# Nanobody variants against an Actinomycetaceae arginine repressor

The binder, a 118-residue nanobody, covers a patch of the Actinomycetaceae arginine repressor formed mainly by two helices and a proline-containing loop, where hydrophobic side chains lie beside charged ones. All structures and binding effects described here are computed, not measured.

Target sequence: MSVSIPTTRAARQARIIAVVETTTVSSQGQLRRLLQEQGIAVTQATLSRDLEELRAYKEHNSAGQRVYRIPAVNDLAVADNGVRAQLNRWARELLVSAQHAENQIVLRTPPGAAQLLASSLDRAVIDGVLGCIAGDDTVLVITASAERAVELKGELLDTAHARSTEDAS

Starting binder sequence: EVQLVESGGGLVQPGGSLTLSCAASGFTVSSYFMAWYRQAPGKKRELVAAIAGDGITGYMDSVKGRFTISRDNAKNSVYLQMNSLRAEDTAVYYCARPSDLLTGELSWGQGTLVTVSS

Predicted complex (target, then binder):
């Protein structure tokens, strides 16, 4: 039996995210096996704790299977899960529309609010974002590729459309 | 009718403090995104601080650490605590909420003037 190289908590959790994003994972047992195939040995208790820390959840995919998902997080720190949550909240509250052209995303906001949305994008340190510039009601986001612009635009629009209807009027 | 009434503005020395209030009627502030905007003479109206329906707050960099937005659900009101005031904070301050997310339209109050001067 070969000896597995020890992995830090951060490195292990990064690998879990990568596996869940690239493979249909329907159980913790399956996930543990996939990690073991990559040289990462974890106990069931450790894996369960990791999934809890990553805020992993199950949902139905388009084929009706219950699969693991991990909410998008950046690499800053676990304590900065609030940073991505703030971006998602501000997108929900402020994003009027989003369009892309090549590696550029144009976001529209209420008057004067572009800087708040742009600041939250900068703090989130989103993979594949080179930066952004805010005007008054417009944010220009530059991405590393056209494919990343399409992905991120979709993620932001999905977040904006997830808002619940208010019960008071 | 939705109504927003700002108060608490005035003349203050640099380094001083003020608390602005926004009394809301016609809706419940606890469920809404609420924001403070300001407009200095000759400038565009800019967002200063915001509070989401779930209580998450956001601030422009120029006021972060000095201003605090808060909400009092019992009084259906939103507040802006302004500390360490500077001359560049001189403006009319407005309370706002969204009125149409598809267009980005906001409902505004009448504003309250804050003057920071020696």
């Amino acid at each position: 039996m070969s000896v597995s190289i020890p992995t830090t908590r951060a490195a292990r959790q990064a690998r879990i995210i990568a596996v869940v994003e690239t493979t249909t994972v329907s159980s913790q047992g399956q996930l543990r096996r996939l990690l073991q195939e990559q040289g990462i040995a974890v106990t069931q208790a450790t894996l369960s704790r990791d999934l809890e820390e990553l805020r992993a959840y199950k949902e139905h995919n388009s084929a009706g299977q219950r699969v693991y998902r991990i909410p998008a997080v950046n690499d800053l720190a676990v304590a900065d899960n609030g940073v991505r949550a703030q971006l998602n909240r501000w997108a929900r509250e402020l994003l009027v529309s989003a369009q892309h052209a090549e590696n550029q995303i144009v976001l529209r906001t209420p008057p004067g609010a572009a800087q708040l949305l742009a600041s939250s994008l900068d703090r989130a340190v989103i993979d594949g974002v080179l930066g952004c510039i805010a005007g008054d009601d417009t944010v220009l986001v530059i991405t590393a590729s056209a494919e990343r612009a399409v992905e991120l635009k979709g993620e932001l629009l999905d977040t904006a459309h997830a808002r619940s209807t208010e019960d008071a009027s | 009718e939705v109504q927003l009434v700002e108060s608490g503005g005035g003349l203050v020395q640099p380094g001083g403090s003020l608390t602005l209030s926004c009394a809301a009627s016609g809706f419940t502030v606890s469920s809404y995104f609420m924001a403070w905007y300001r407009q200095a003479p000759g400038k565009k109206r800019e967002l200063v601080a915001a509070i989401a329906g779930d209580g998450i707050t956001g601030y422009m960099d120029s006021v972060k650490g000095r201003f605090t937005i808060s909400r009092d659900n019992a009084k259906n009101s939103v507040y802006l605590q302004m500390n360490s005031l500077r001359a560049e904070d001189t403006a009319v301050y407005y309370c706002a909420r969204p009125s149409d997310l598809l267009t980005g339209e906001l409902s505004w109050g009448q504003g309250t003037l804050v003057t920071v001067s020696s």

Numbering is sequential along each chain and follows no antibody scheme. At the start, binder F33 in CDR1 and A50, A52, D54 and I56 in CDR2 cover the target helix carrying Q86, R89, W90, E93 and L94. Binder framework residues Y37, L47 and M60, with L106 in CDR3, meet the target between P110 and L116. Each design is made from, and compared with, the best one so far, called the parent sequence.

1. I56D replaces a CDR2 isoleucine that rests against target Q86 and R89. Predicted affinity for the variant stays about the same, and the parent sequence is kept. D56 forms a salt bridge with target R89, which may roughly repay the loss of the isoleucine's packing.

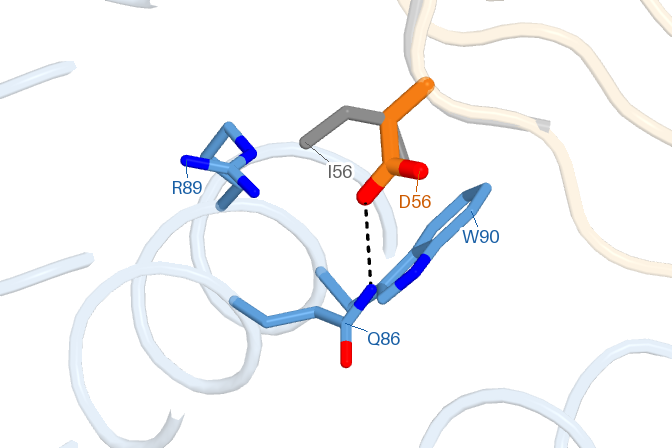
I56D near target Q86, R89 and W90, with the old binder laid onto the new pose, the old side chain gray, the new one orange and target residues blue. Throughout, dashed lines are the polar contacts of just the one model drawn; a bond that most other predictions lack is treated as absent in the text.

2. I51Y in CDR2 is combined with L101Y and G104Y in CDR3. The old residues only brush the target: I51 at W90, L101 at E93 and V96, and G104 at V96, P110 and P111. Once the tyrosines are introduced, the nanobody is predicted to bind more weakly. It cannot be placed reliably on the target, so contacts offer no explanation, though three added rings may be hard to accommodate.

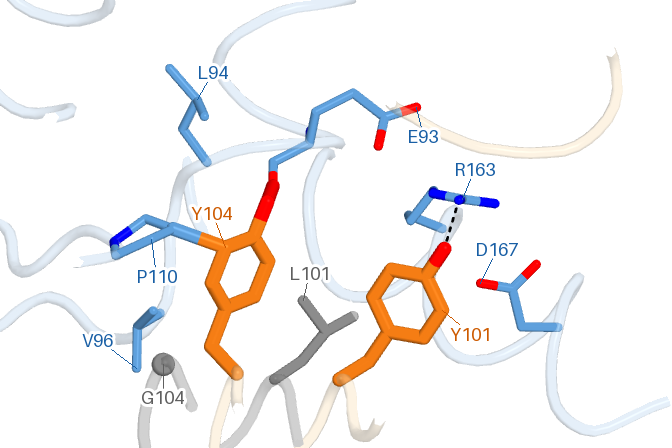
G104Y and L101Y, with target residues including E93, L94, V96 and P110.

3. D54I replaces a CDR2 aspartate that lies against target R89 and forms a salt bridge with it. The replacement reduces predicted affinity for the target, and the binding geometry becomes uncertain. Isoleucine cannot pair with arginine's positive charge, so loss of the salt bridge is the likely cause.

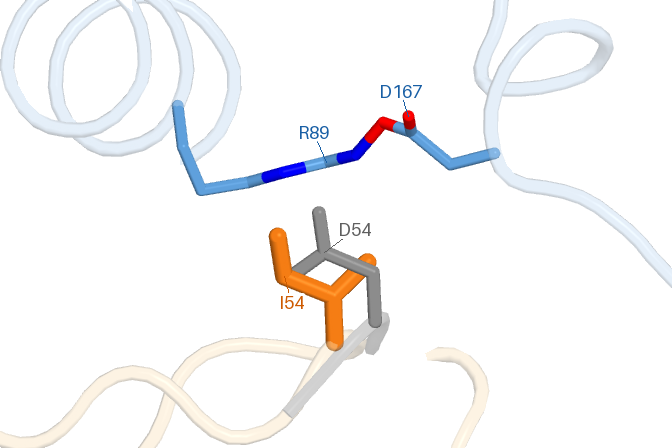
D54I, with target R89 and D167.

4. Y32L, G53I and L106F alter one position in each CDR. Binder Y32 has no lasting target contact, G53 grazes target E93, and L106 sits against target P110 and P111. Predicted affinity for this variant goes down. No dependable model of the complex emerges, and the loss cannot be assigned to any one replacement.

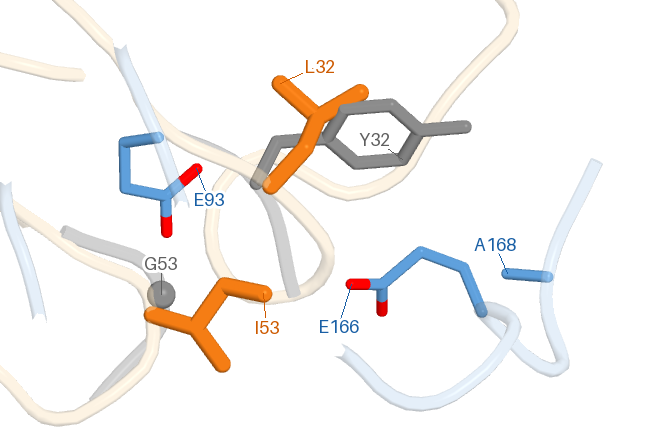
G53I and Y32L laid onto the earlier design's pose, with target E93, E166 and A168.

5. T103L replaces a CDR3 threonine in faint contact with target V96. With leucine there, modelled binding is neither appreciably tighter nor weaker, and the parent sequence stands. L103 finds no steady partner on the target, so its extra hydrophobic surface probably goes unused.

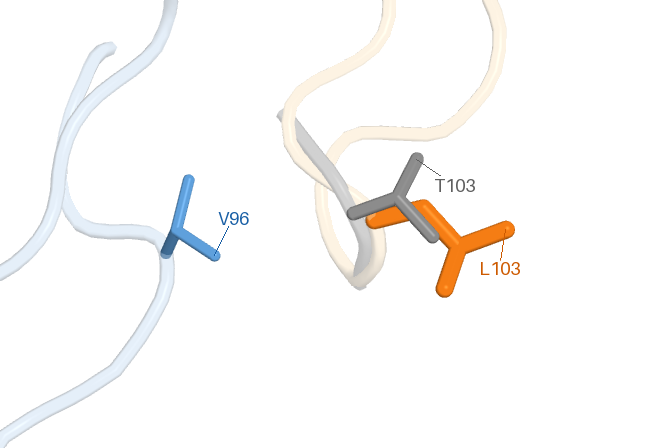
T103L, with target V96.

6. G26L adds a hydrophobic side chain at a CDR1 position that makes no regular contact with the target. The replacement is essentially neutral for predicted affinity and is not kept. The leucine does not engage the target either, which is probably why it matters so little.

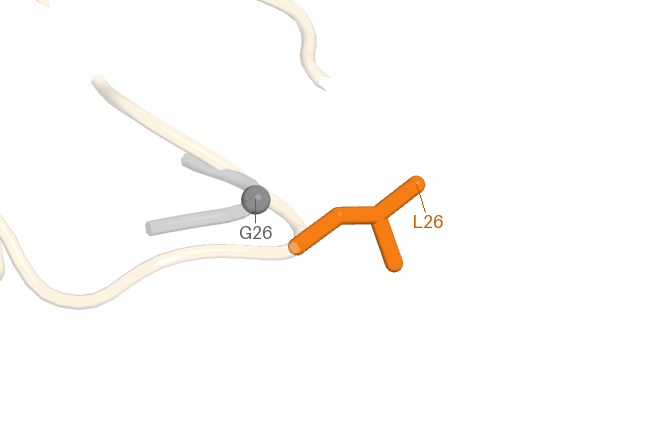
G26L, with no target residue near enough to draw.

7. G26E puts a negative charge in place of the same non-contacting glycine. Predicted affinity stays about level, and the parent sequence is unchanged. Glutamate also finds no partner. Similar results for two such different side chains suggest that this position lies outside the binding surface.

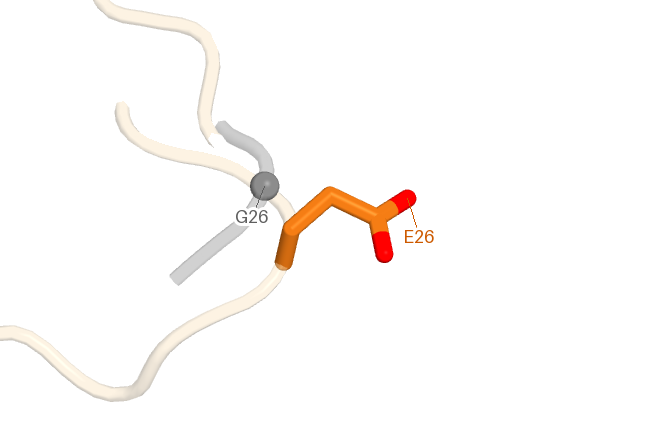
G26E, with no target residue within drawing range.

8. L101K replaces a CDR3 leucine that lightly touches target E93 and V96. Once the lysine is introduced, the nanobody is predicted to bind more tightly, and this design becomes the parent sequence. K101 only skims target R92 and V96, so its own contacts do not explain the gain. Elsewhere, binder I56 gains packing against target W90, binder A52 loses it against target R89, and binder K64 is no longer near the like-charged target R123. A small shift of the interface may contribute, or lysine may simply suit an exposed edge better than leucine.

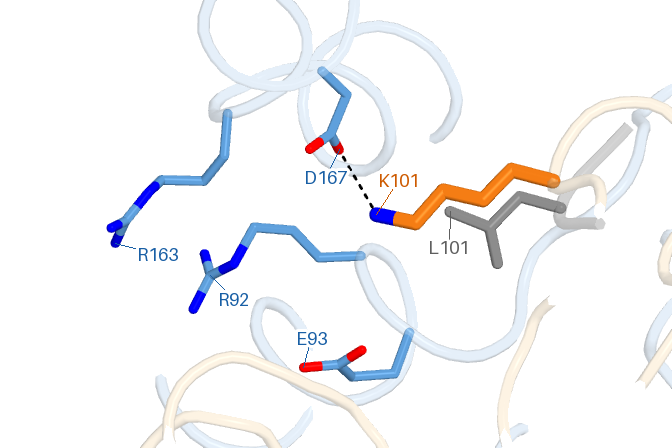
L101K, with target R92, E93, R163 and D167.

9. A50E and Y59T in CDR2 accompany L102V in CDR3. Binder A50 lies against target W90, while Y59 and L102 make glancing contact with target L116 and V96, respectively. Together the replacements sharply reduce predicted affinity, leaving no trustworthy pose. Forcing a larger, charged glutamate against the tryptophan is a plausible cause, but it is not tested alone.

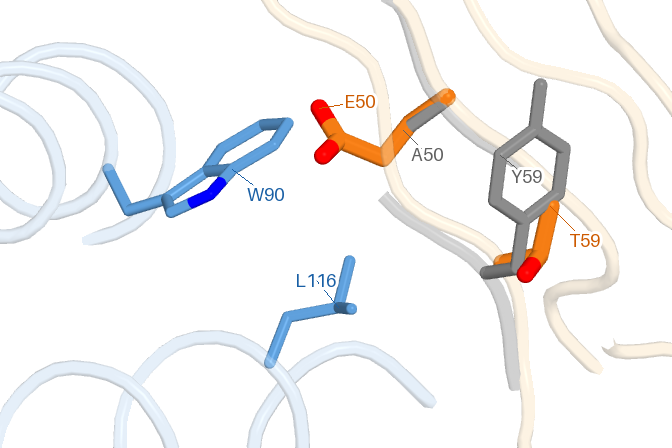
A50E and Y59T laid onto the earlier design's pose, with target W90 and L116.

10. I56L exchanges the CDR2 isoleucine, now lying against target Q86, R89 and W90, for its isomer. Predicted affinity goes up by a large margin, and L56 joins K101 in the parent sequence. Leucine touches the same target residues, so new partners do not account for the gain. Its branch sits one carbon farther from the backbone, which may let it fit the helix surface more comfortably.

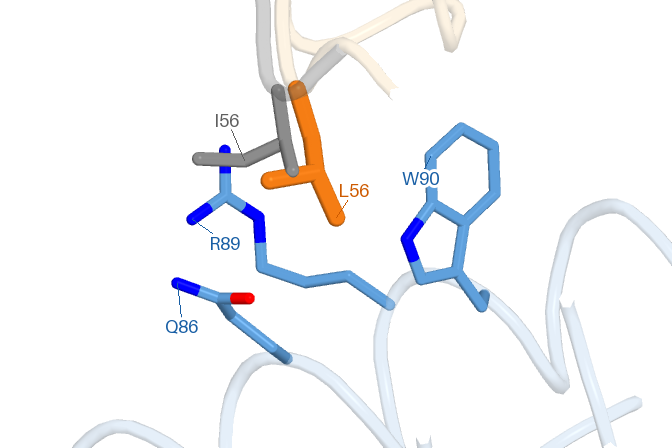
I56L, with target Q86, R89 and W90.

11. Y32D, T57I and S99E fall in CDR1, CDR2 and CDR3, respectively. Binder Y32 and S99 have no stable target contact, and T57 just reaches target W90. With all three introduced, expected binding is about as strong as before, and none is carried forward. The new acidic residues remain unengaged and I57 stays marginal, consistent with peripheral positions. Added packing of binder A52 against target W90 and binder D54 against target R89 brings no evident benefit.

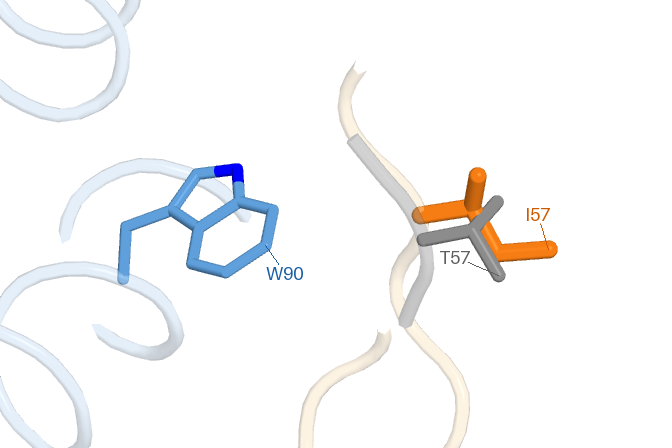
T57I, with target W90.

12. G104Y, this time alone, replaces the CDR3 glycine that grazes target V96, P110 and P111. The replacement greatly reduces predicted affinity. Y104 does pack against V96 and R108 on the target's strands, so the contacts leave the loss unexplained. A bulky, rigid ring may fit here only at the cost of straining the binder's loop.

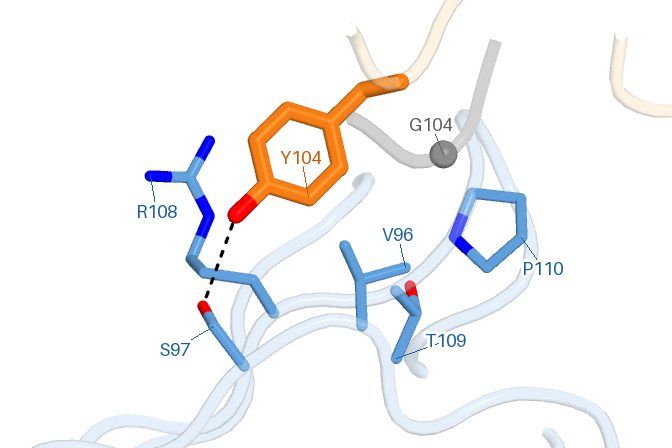
G104Y, with target V96, S97, R108, T109 and P110.

13. A52L, G53D and G58K enlarge three small CDR2 residues. In the parent sequence, A52 rests on target E93, the G53 backbone hydrogen-bonds to that glutamate, and G58 brushes target W90 and L116. Predicted affinity falls steeply. L52 spreads across target R89, W90 and E93, while K58 lies along target W90 and L116 and hydrogen-bonds to S119. However, D53 loses the backbone hydrogen bond and brings a negative charge close to target E93, and binder L56 loses its packing against target R89. Repulsion and crowding may outweigh the added contacts, though their shares cannot be separated.

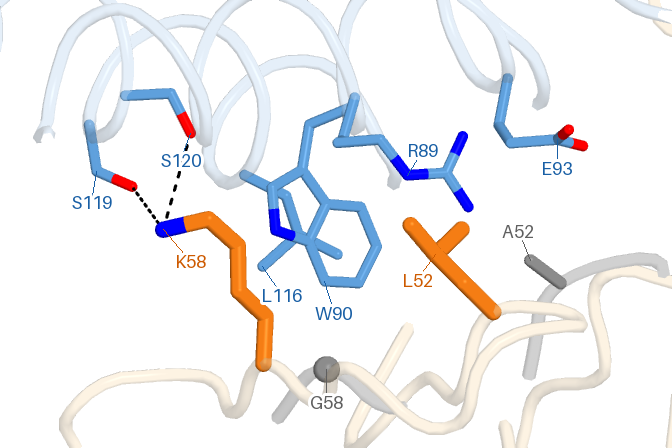
G58K and A52L, with target R89, W90, E93, L116, S119 and S120.

14. L56Y replaces the CDR2 leucine seated against target Q86, R89 and W90. Once tyrosine is introduced, the nanobody is expected to be a weaker binder, so leucine stays. Y56 keeps those partners and adds a hydrogen bond to target Q86, but binder Y37 loses its packing against target P111. The larger ring may tilt the nanobody enough to loosen another part of the interface.

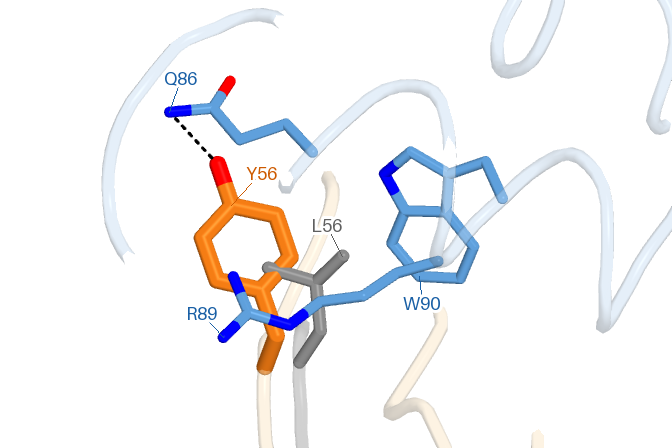
L56Y, with target Q86, R89 and W90.

15. G53S and T57L in CDR2 are combined with G104M in CDR3. Binder G53 hydrogen-bonds through its backbone to target E93, T57 lightly meets target W90, and G104 skims target V96, P110 and P111. The replacements enhance predicted affinity, and all three enter the parent sequence. S53 keeps the backbone bond and adds a side-chain hydrogen bond to target E93, L57 remains marginal, and M104 lies against target V96, R108 and D137. Binder F33 also trades target E93 for L116, and binder A52 regains target W90. A small hydroxyl suits a neighbouring carboxylate, and flexible methionine may settle where tyrosine fits poorly, but no single replacement can be credited.

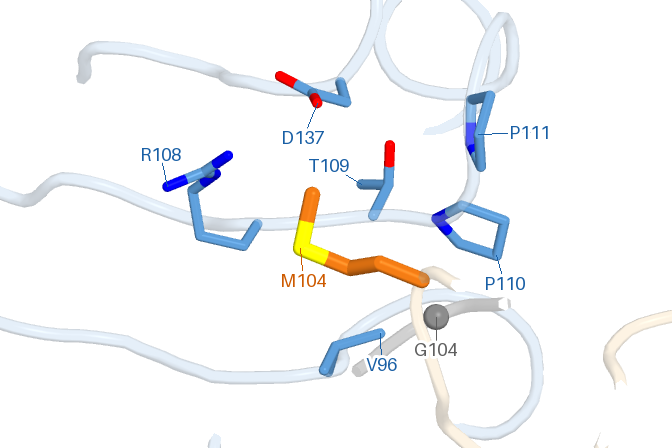
G104M, with target V96, R108, T109, P110, P111 and D137.

16. D54Y in CDR2 comes with L102V and T103F in CDR3. Binder D54 forms the salt bridge with target R89, L102 now rests against target E93, and T103 grazes target V96 and P110. Predicted affinity drops markedly, and the bound arrangement is unresolved. Removal of the salt bridge probably contributes, as with D54I, although the CDR3 replacements may also matter.

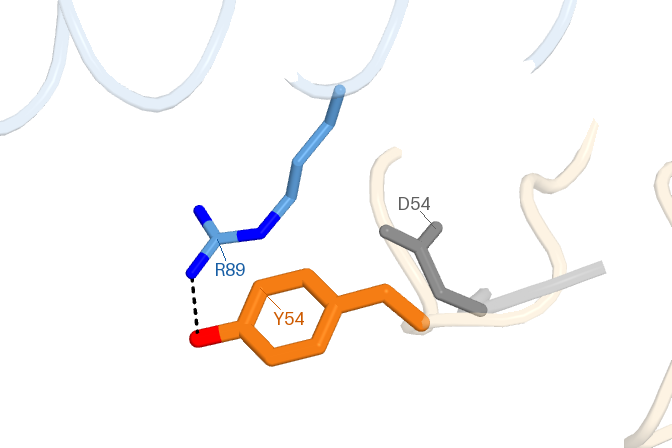
D54Y, with target R89.

17. S53T and G58S in CDR2 are joined by L106W in CDR3. Binder S53 hydrogen-bonds to target E93, G58 faintly touches target W90 and L116, and L106 leans on target P111. Once these are introduced, modelled binding becomes much weaker, and the parent sequence is retained. No reliable pose is available to show why. Each replacement adds bulk near the target, so crowding is one possibility.

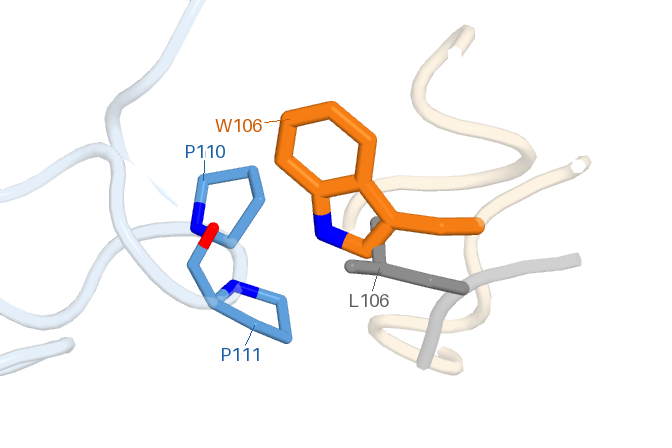
L106W, with target P110 and P111.

The best design overall is design 15, which carries G53S, I56L, T57L, L101K and G104M and is predicted to bind far better than the starting sequence.

Final binder sequence: EVQLVESGGGLVQPGGSLTLSCAASGFTVSSYFMAWYRQAPGKKRELVAAIASDGLLGYMDSVKGRFTISRDNAKNSVYLQMNSLRAEDTAVYYCARPSDKLTMELSWGQGTLVTVSS

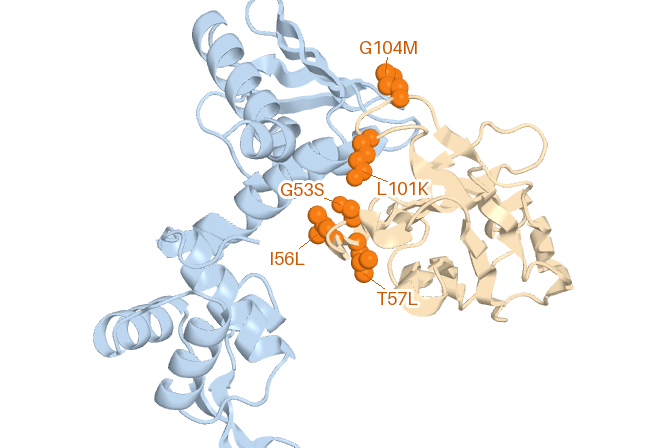
The whole final complex, with the target pale blue, the binder pale orange and the side chains that differ from the start shown as orange spheres.

On this target, the predictions favor a CDR2 closely matched to the helix running from Q86 to L94. Binder position 54 does best as aspartate, paired with target R89. At binder position 56, leucine against target Q86, R89 and W90 outperforms both isoleucine and tyrosine. The best design keeps binder positions 50, 52, 53 and 58 small, with S53 hydrogen-bonding to target E93, although these positions are only varied in combinations.

The rest of the modelled interface is largely hydrophobic. Binder F33 covers target W90, L94 and L116, while binder Y37, L47 and M60 hold the target between P111 and L116; none of these four is varied. In CDR3, the favored arrangement has L102 against target E93, L106 against target P111, a flexible methionine at 104 reaching the target's strands, and lysine at the lightly contacting position 101. Binder positions 26, 32, 57 and 99 appear more tolerant.

The predictions argue against removing the binder's charge at 54 or placing tyrosine at 56 or 104. Less directly, they also disfavor an acidic side chain at 50 or 53, beside target W90 and E93. Extra contacts alone are a poor guide here, since several designs gain them and still lose predicted affinity.